User: The target is an IrrE N-terminal-like domain-containing protein from Actinomycetes, possibly just one domain of it.

Its sequence: MRAKKAKTPGTTKTSSAKRFTHGHPYASTMWHPWRALREASEIELIWAENLPDGVLGATNGKQIWLSSKQFQTERRCTLTHELVHIELGHDGCQPVAVEKQVCVEAARRLITIDQLRTWLPWALSMEELAECLWVDEDTLKARLENLTAEELQELSTVLSD

The starting 92-residue minibinder: MRYEFFEALKNMSLEELIEEIRKQAKKLGVSEETVNNVLEELKSRFSEEDLQKVLRGLLRQQPGFFKFYFSKMPPERREYISEDIIEEAEFQ

Structure prediction before any mutation:
């Protein structure tokens, strides 16, 4: 019945994000988790009030249980996490290291490098940056702690100026 | 608690939702002119039904995000946010 979150097999294929953004990092080419769920009509969403303590979401590969006791920003992040599990073919419990990789991949989907380039100069704090990016702070931290060398290069011009 | 307020939002008319938006904006220091400009933008992009979904979704956000949406986001970012709010409403 209850399923654990799933595994990432290696997520370093950067960047289709530049290809998809067409010069507008927040344009209509941005990924939408709720739209992705709607387009994946074979996946059933189940709102849950009784998940075990500390569990925000779960999947068995066909159904997603999502805690009804979290803010919309958190729901976006949790939904993306479960969708990544399903995309990777996970249908049961995964080790902690795999869960961390899924978290990083979800963060990469929600936060493109172009969005970081756009909003880093704007934000005065990590909290404000997370708000600008419409993610929770854990997701933002996962993104920033897992920048590739290429992504660090792309950001260096914004940070040095 | 905030859950009871969120349940009440489901039954509010568009006019009631706009008034709640104005109340929250005033509490957070967002000018009436700024709120009106964003509301006119949203009315021009979305149907009345979709606008209700957007406003309910915004009233459920953390206060900092609400303030940022109205006072600092560019229109293209507001559109992205609003579209995803509308998509989530399909699952509520």
């Amino acid at each position: 019945m209850r399923a654990k979150k799933a595994k990432t097999p290696g997520t370093t294929k950067t960047s289709s994000a530049k290809r998809f953004t067409h010069g507008h990092p927040y344009a209509s080419t941005m990924w939408h988790p709720w739209r992705a769920l709607r387009e994946a009509s074979e996946i059933e969403l189940i709102w849950a009030e009784n998940l075990p303590d500390g569990v925000l979401g779960a999947t068995n590969g066909k159904q997603i249980w999502l805690s009804s006791k979290q803010f919309q920003t958190e729901r976006r992040c949790t939904l993306t996490h479960e969708l990544v599990h399903i995309e990777l073919g996970h249908d049961g419990c995964q080790p902690v290291a795999v869960e961390k990789q899924v978290c990083v991949e979800a963060a990469r989907r929600l936060i493109t490098i172009d969005q970081l380039r756009t909003w880093l100069p704007w934000a005065l704090s990590m909290e404000e940056l997370a708000e600008c990016l419409w993610v929770d702070e854990d997701t933002l931290k996962a993104r920033l702690e897992n920048l590739t060398a290429e992504e660090l290069q792309e950001l260096s011009t914004v940070l040095s100026d | 608690m905030r859950y009871e307020f969120f349940e009440a939002l489901k039954n509010m008319s568009l006019e009631e939702l706009i008034e709640e938006i104005r109340k929250q904006a005033k509490k957070l220091g967002v000018s009436e002119e700024t709120v009106n400009n964003v509301l006119e933008e949203l009315k021009s992009r979305f149907s009345e039904e979709d606008l209700q979904k957007v406003l309910r979704g915004l009233l459920r956000q953390q206060p900092g995000f609400f303030k940022f949406y109205f006072s600092k986001m560019p229109p293209e970012r507001r559109e992205y946010i609003s579209e995803d709010i509308i998509e989530e409403a399909e699952f509520q």

What is the site like?

Expert: It combines the target's tryptophans W34 and W134 with its arginines R35, R38, R75 and R76. The binder meets them mainly through helices 5 and 6. Every structure and binding verdict here comes from computation, not experiment.

User: What do F65L and D84P do together?

Expert: They are predicted to destabilize the complex. In helix 5, L65 keeps the contact with target W134 and adds E131. In helix 6, D84 lies against target H32, P33, W34 and W134 and forms a salt bridge with R76; proline retains only H32, and the binder shifts. Proline may also strain the helix, but neither substitution is tested alone.

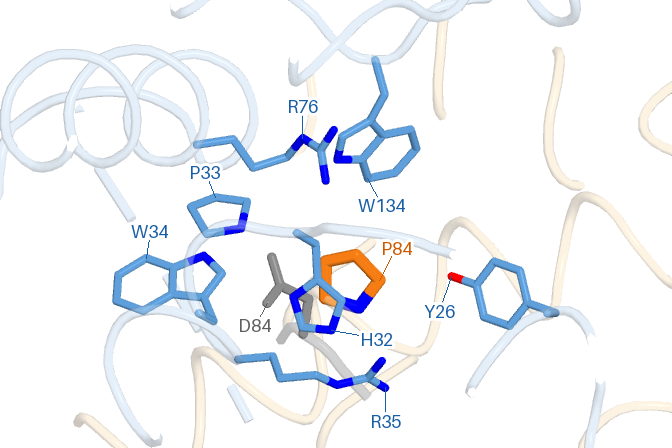
D84P near target H32, W34 and R76, with the old side chain gray, the new one orange and target residues blue. Dashes in these pictures mark polar contacts in a single prediction; the description keeps to bonds found in a majority of the models.

User: And D84K alone?

Expert: This mutant is expected to be a far weaker binder. Lysine touches target M30 and W134, the R76 salt bridge disappears, and the binder moves. A positive charge probably sits poorly beside that arginine.

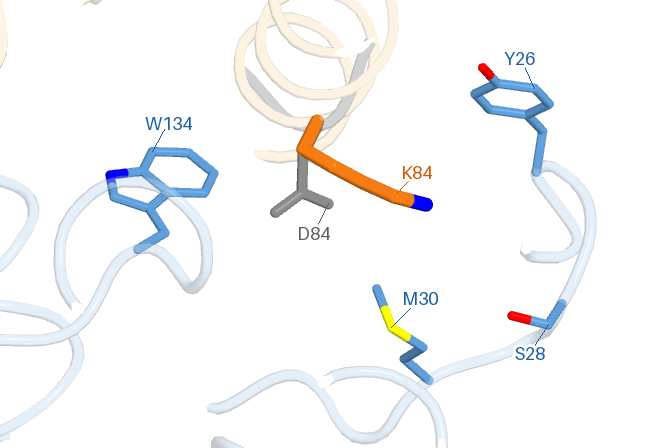
D84K near target M30 and W134, with the old binder laid onto the new pose.

User: What about K72L in helix 5?

Expert: Predicted stability is about the same. Lysine rests against target W122 while leucine only grazes it, suggesting that contact matters little. The parent stays.

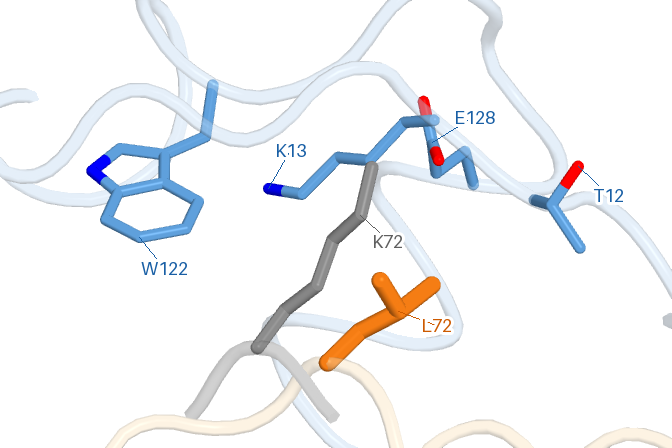
K72L beside target W122 and E128.

User: How about F65H with F91Y?

Expert: The pair is predicted to stabilize the complex, and this mutant becomes the parent. H65 keeps target W134, adds T73 and E131, and hydrogen-bonds to the V135 backbone. In helix 6, Y91 preserves the contacts with target W34, L37, R38, L45 and W47 and adds a hydrogen bond to the R38 backbone. Each keeps a ring while adding a polar group, which plausibly helps, though the credit cannot be divided.

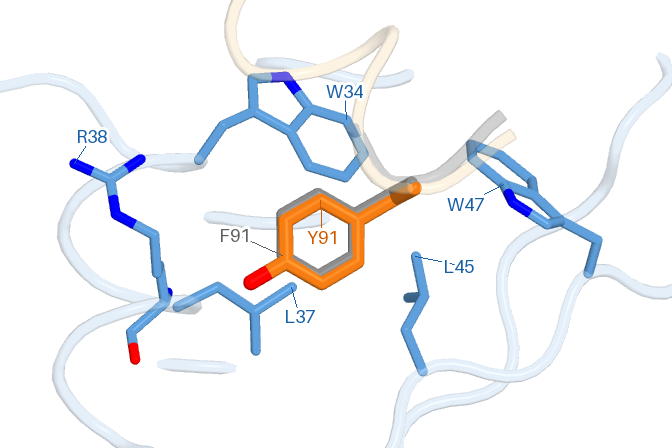
F91Y among target W34, L37, R38, L45 and W47.

User: What does M1Q do?

Expert: It leaves expected binding essentially unchanged and is not kept. Neither residue at this terminal loop position steadily touches the target.

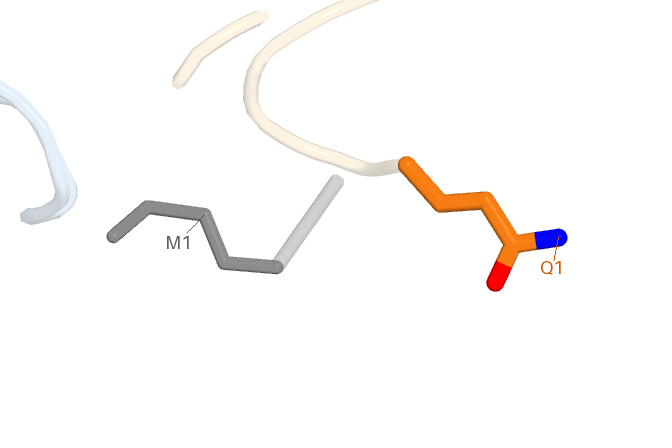
M1Q with the old binder laid onto the new pose and no target residue close enough to draw.

User: And Y80E in helix 6?

Expert: The mutant is expected to be a stronger binder and is the new parent. Tyrosine contacts target M30, H32 and R76, hydrogen-bonding to R76 and the W31 backbone. Glutamate keeps only M30, which binder I81 and D84 now also reach. Removing the bulky ring may let the helix settle better, despite the lost bonds.

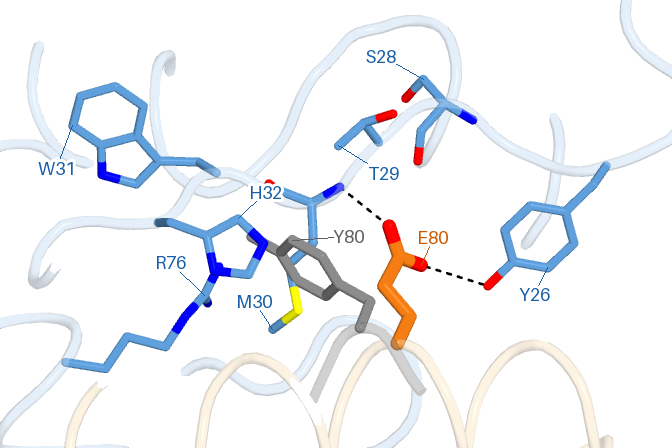
Y80E near target M30, W31, H32 and R76.

User: What happens with K72A plus E90M?

Expert: Little change in stability is predicted, so the parent stands. Alanine removes the salt bridge that K72 makes with target E128 in this parent, and methionine in helix 6 loses a glancing contact with target R38. Both interactions seem dispensable.

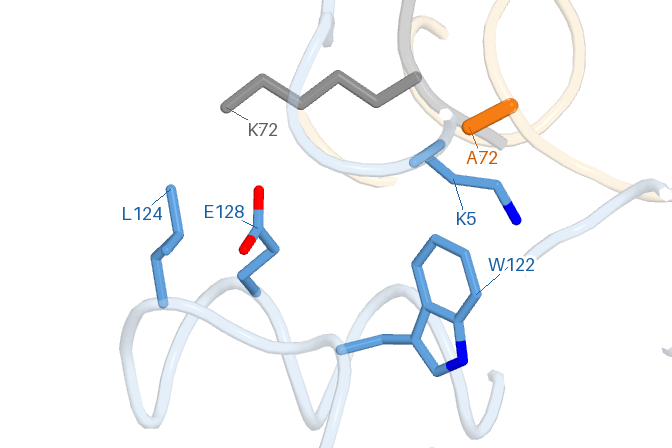
K72A near target W122, L124 and E128.

User: And L58Y in helix 4?

Expert: It is predicted to destabilize the complex. Both side chains lean on target W134, but binder Q62 loses its hydrogen bond to target T73. The larger ring may disturb the neighboring binder loop.

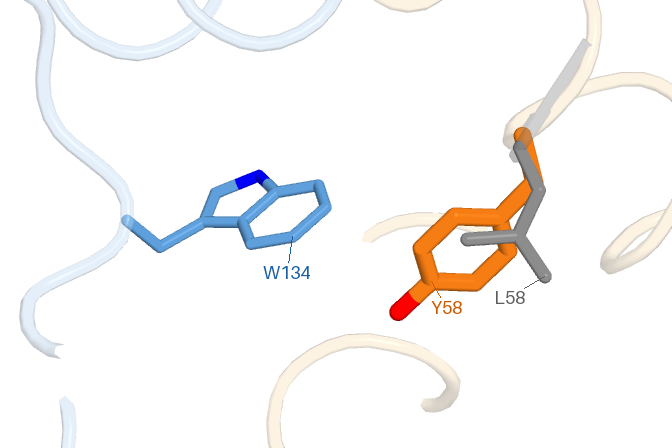
L58Y beside target W134.

User: How does H65N with D84K fare?

Expert: A weaker binder is expected. N65 keeps target W134 but loses T73, E131 and the V135 backbone bond. K84 gives up the salt bridge to target R76 and a hydrogen bond to Q72. Since D84K is unfavorable alone in the starting design, asparagine's share is uncertain.

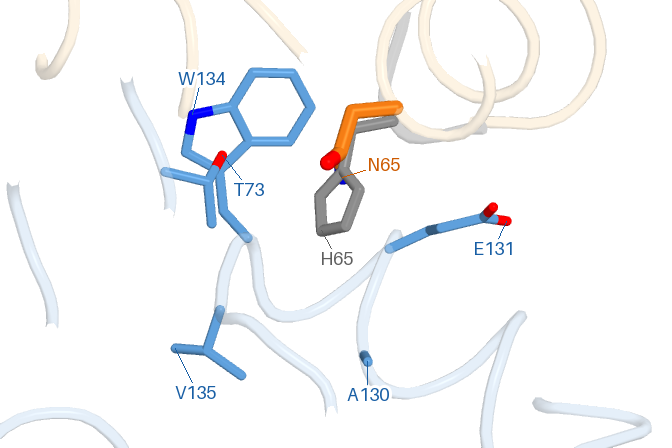
H65N near target T73, E131, W134 and V135.

User: What about E80M?

Expert: Predicted binding is comparable, and E80 stays. Methionine keeps target M30 and adds S28, so the negative charge appears unnecessary here.

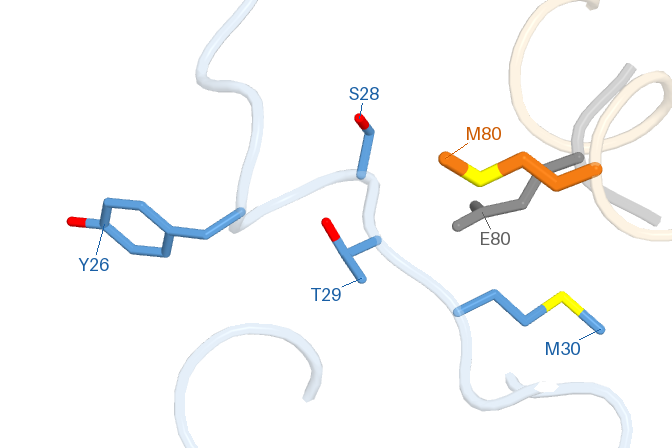
E80M beside target S28 and M30.

User: And I81F, next along helix 6?

Expert: It is predicted to leave stability much as it is. The ring keeps target M30 and W134 and adds L133, while binder R77 loses its bond to that leucine's backbone. Gain and loss may cancel, and I81 remains.

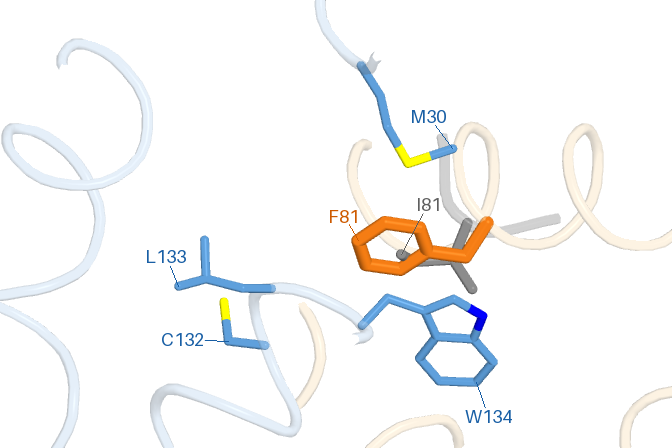
I81F among target M30, L133 and W134.

User: What does E80A do?

Expert: This mutant is expected to bind about as well as the parent, which is retained. Even alanine reaches target M30. With glutamate, methionine and alanine performing alike, the earlier gain probably comes from removing tyrosine.

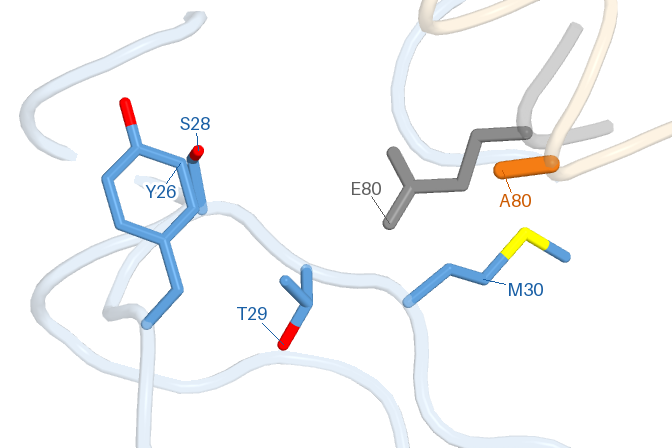
E80A near target S28, T29 and M30.

User: How about I85F in helix 6?

Expert: The substitution is predicted to stabilize the complex and is carried forward. Isoleucine only brushes target Q72 and W134, whereas phenylalanine sits against both. Its longer, flat side chain likely fills space that isoleucine leaves open.

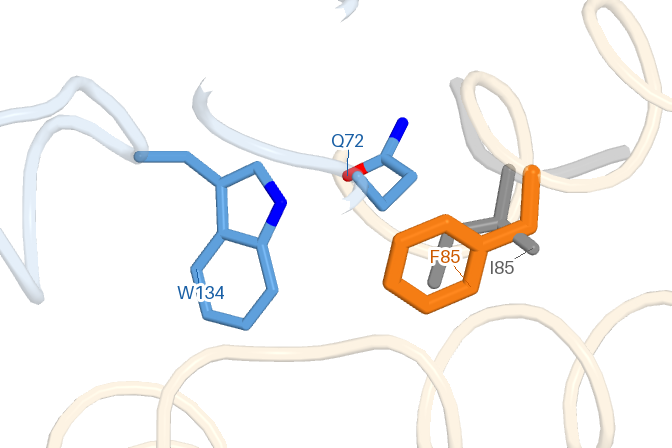
I85F beside target Q72 and W134.

User: And R77Q in the same helix?

Expert: No real difference in binding is expected, so R77 stays. Glutamine loses target W119 and the L133 backbone bond, but keeps the C132 backbone bond and reaches Y26, which may compensate.

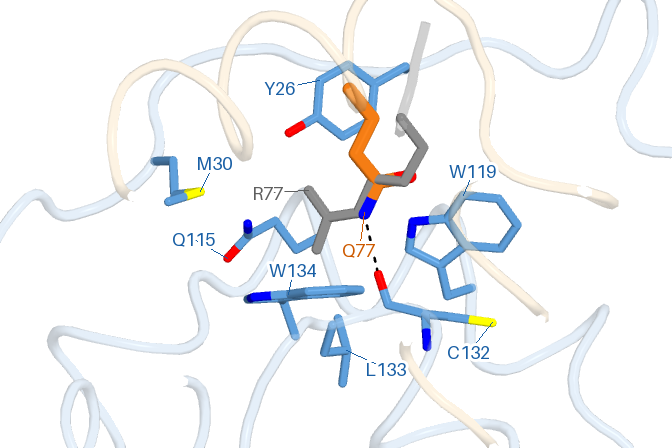
R77Q near target Y26, W119, C132 and L133.

User: What do E87R and E88K do together?

Expert: They are predicted to destabilize the complex greatly. In the parent's helix 6, E87 forms salt bridges with target R35 and R38, and E88 with target R75. The mutant loses these and puts positive charges near R35 and R75. Repulsion replacing attraction is the likely cause, though the separate effects are unknown.

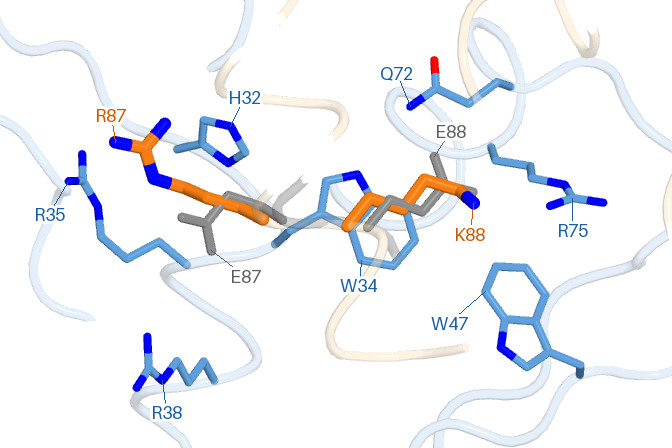
E87R and E88K near target W34, R35, R38 and R75.

User: What about Q61L, in the loop after helix 4?

Expert: This mutant is expected to be a weaker binder. Glutamine touches target Q72 and W134 and hydrogen-bonds to Q72; leucine retains only W134. The position seems to need its polar amide.

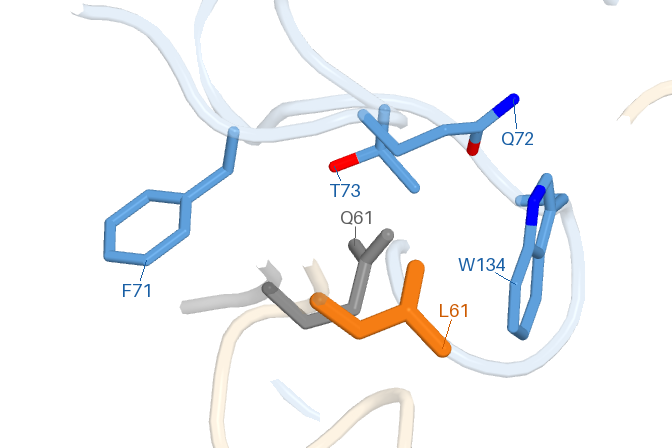
Q61L near target Q72, T73 and W134.

User: And F68H in helix 5?

Expert: Predicted stability holds about level, and F68 remains. Either ring lies against target E128, E131 and C132, so this patch apparently tolerates a more polar one.

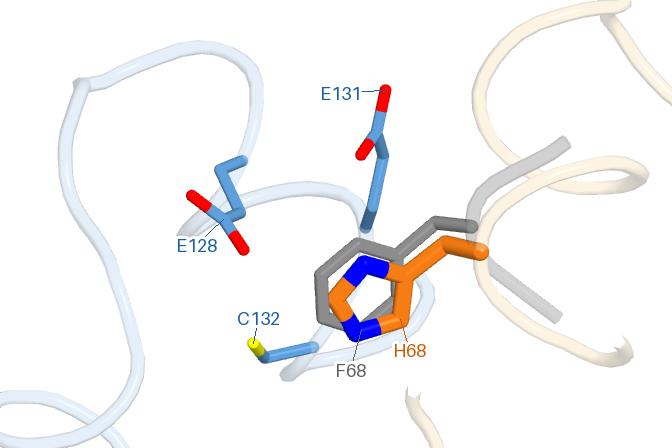
F68H beside target E128, E131 and C132.

User: How does R2Q with Q62S fare?

Expert: It is expected to bind much like the parent and is not adopted. Position 2 in helix 1 and loop position 62 both still touch target F71. Serine loses the hydrogen bond to target T73, which suggests that losing this bond does not by itself explain the L58Y result.

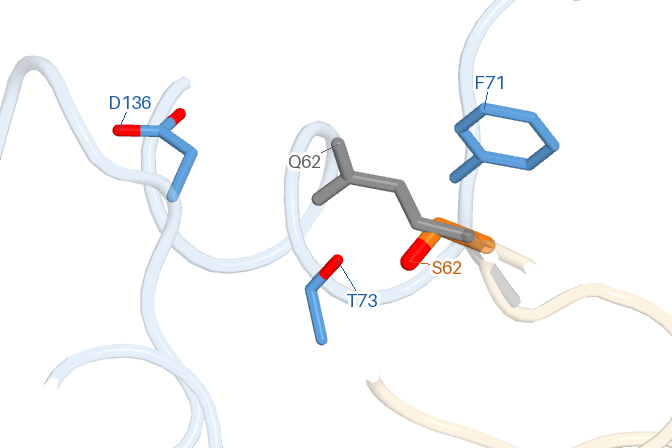
Q62S near target F71, T73 and D136.

User: Which design is best overall?

Expert: The one carrying F65H, Y80E, I85F and F91Y, which is expected to be a far stronger binder than the start and has a confidently predicted interface.

Its sequence: MRYEFFEALKNMSLEELIEEIRKQAKKLGVSEETVNNVLEELKSRFSEEDLQKVLRGLLRQQPGHFKFYFSKMPPERREEISEDFIEEAEYQ

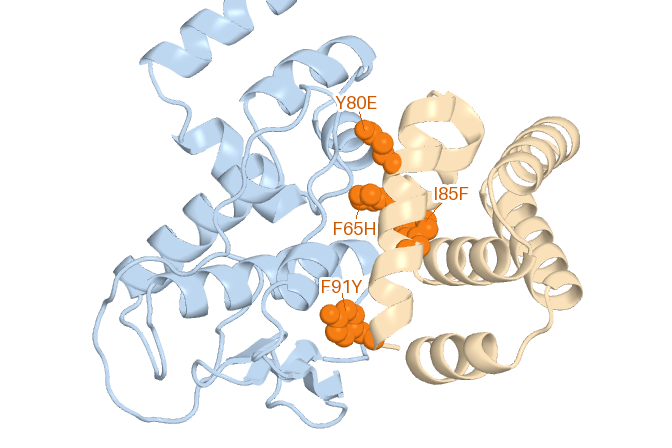
The whole final complex, with the target pale blue, the binder pale orange and side chains that differ from the start as orange spheres.

User: What does this target want from a binder?

Expert: The predictions favor an acidic face on helix 6, with binder D84 meeting target R76, E87 meeting R35 and R38, and E88 meeting R75. They also favor well-placed rings: binder F85 against target Q72 and W134, and, as a pair, binder H65 and Y91, which combine packing with hydrogen bonds to the target backbone. Binder position 61 does better with glutamine, bonding to target Q72, than with leucine. Position 80 accepts glutamate, methionine or alanine, while positions 68, 72, 77 and 81 tolerate the substitutions tried.

The predictions argue against positive charge at binder position 84 or at 87 and 88 together, tyrosine at 58 or 80, and proline at 84 combined with leucine at 65.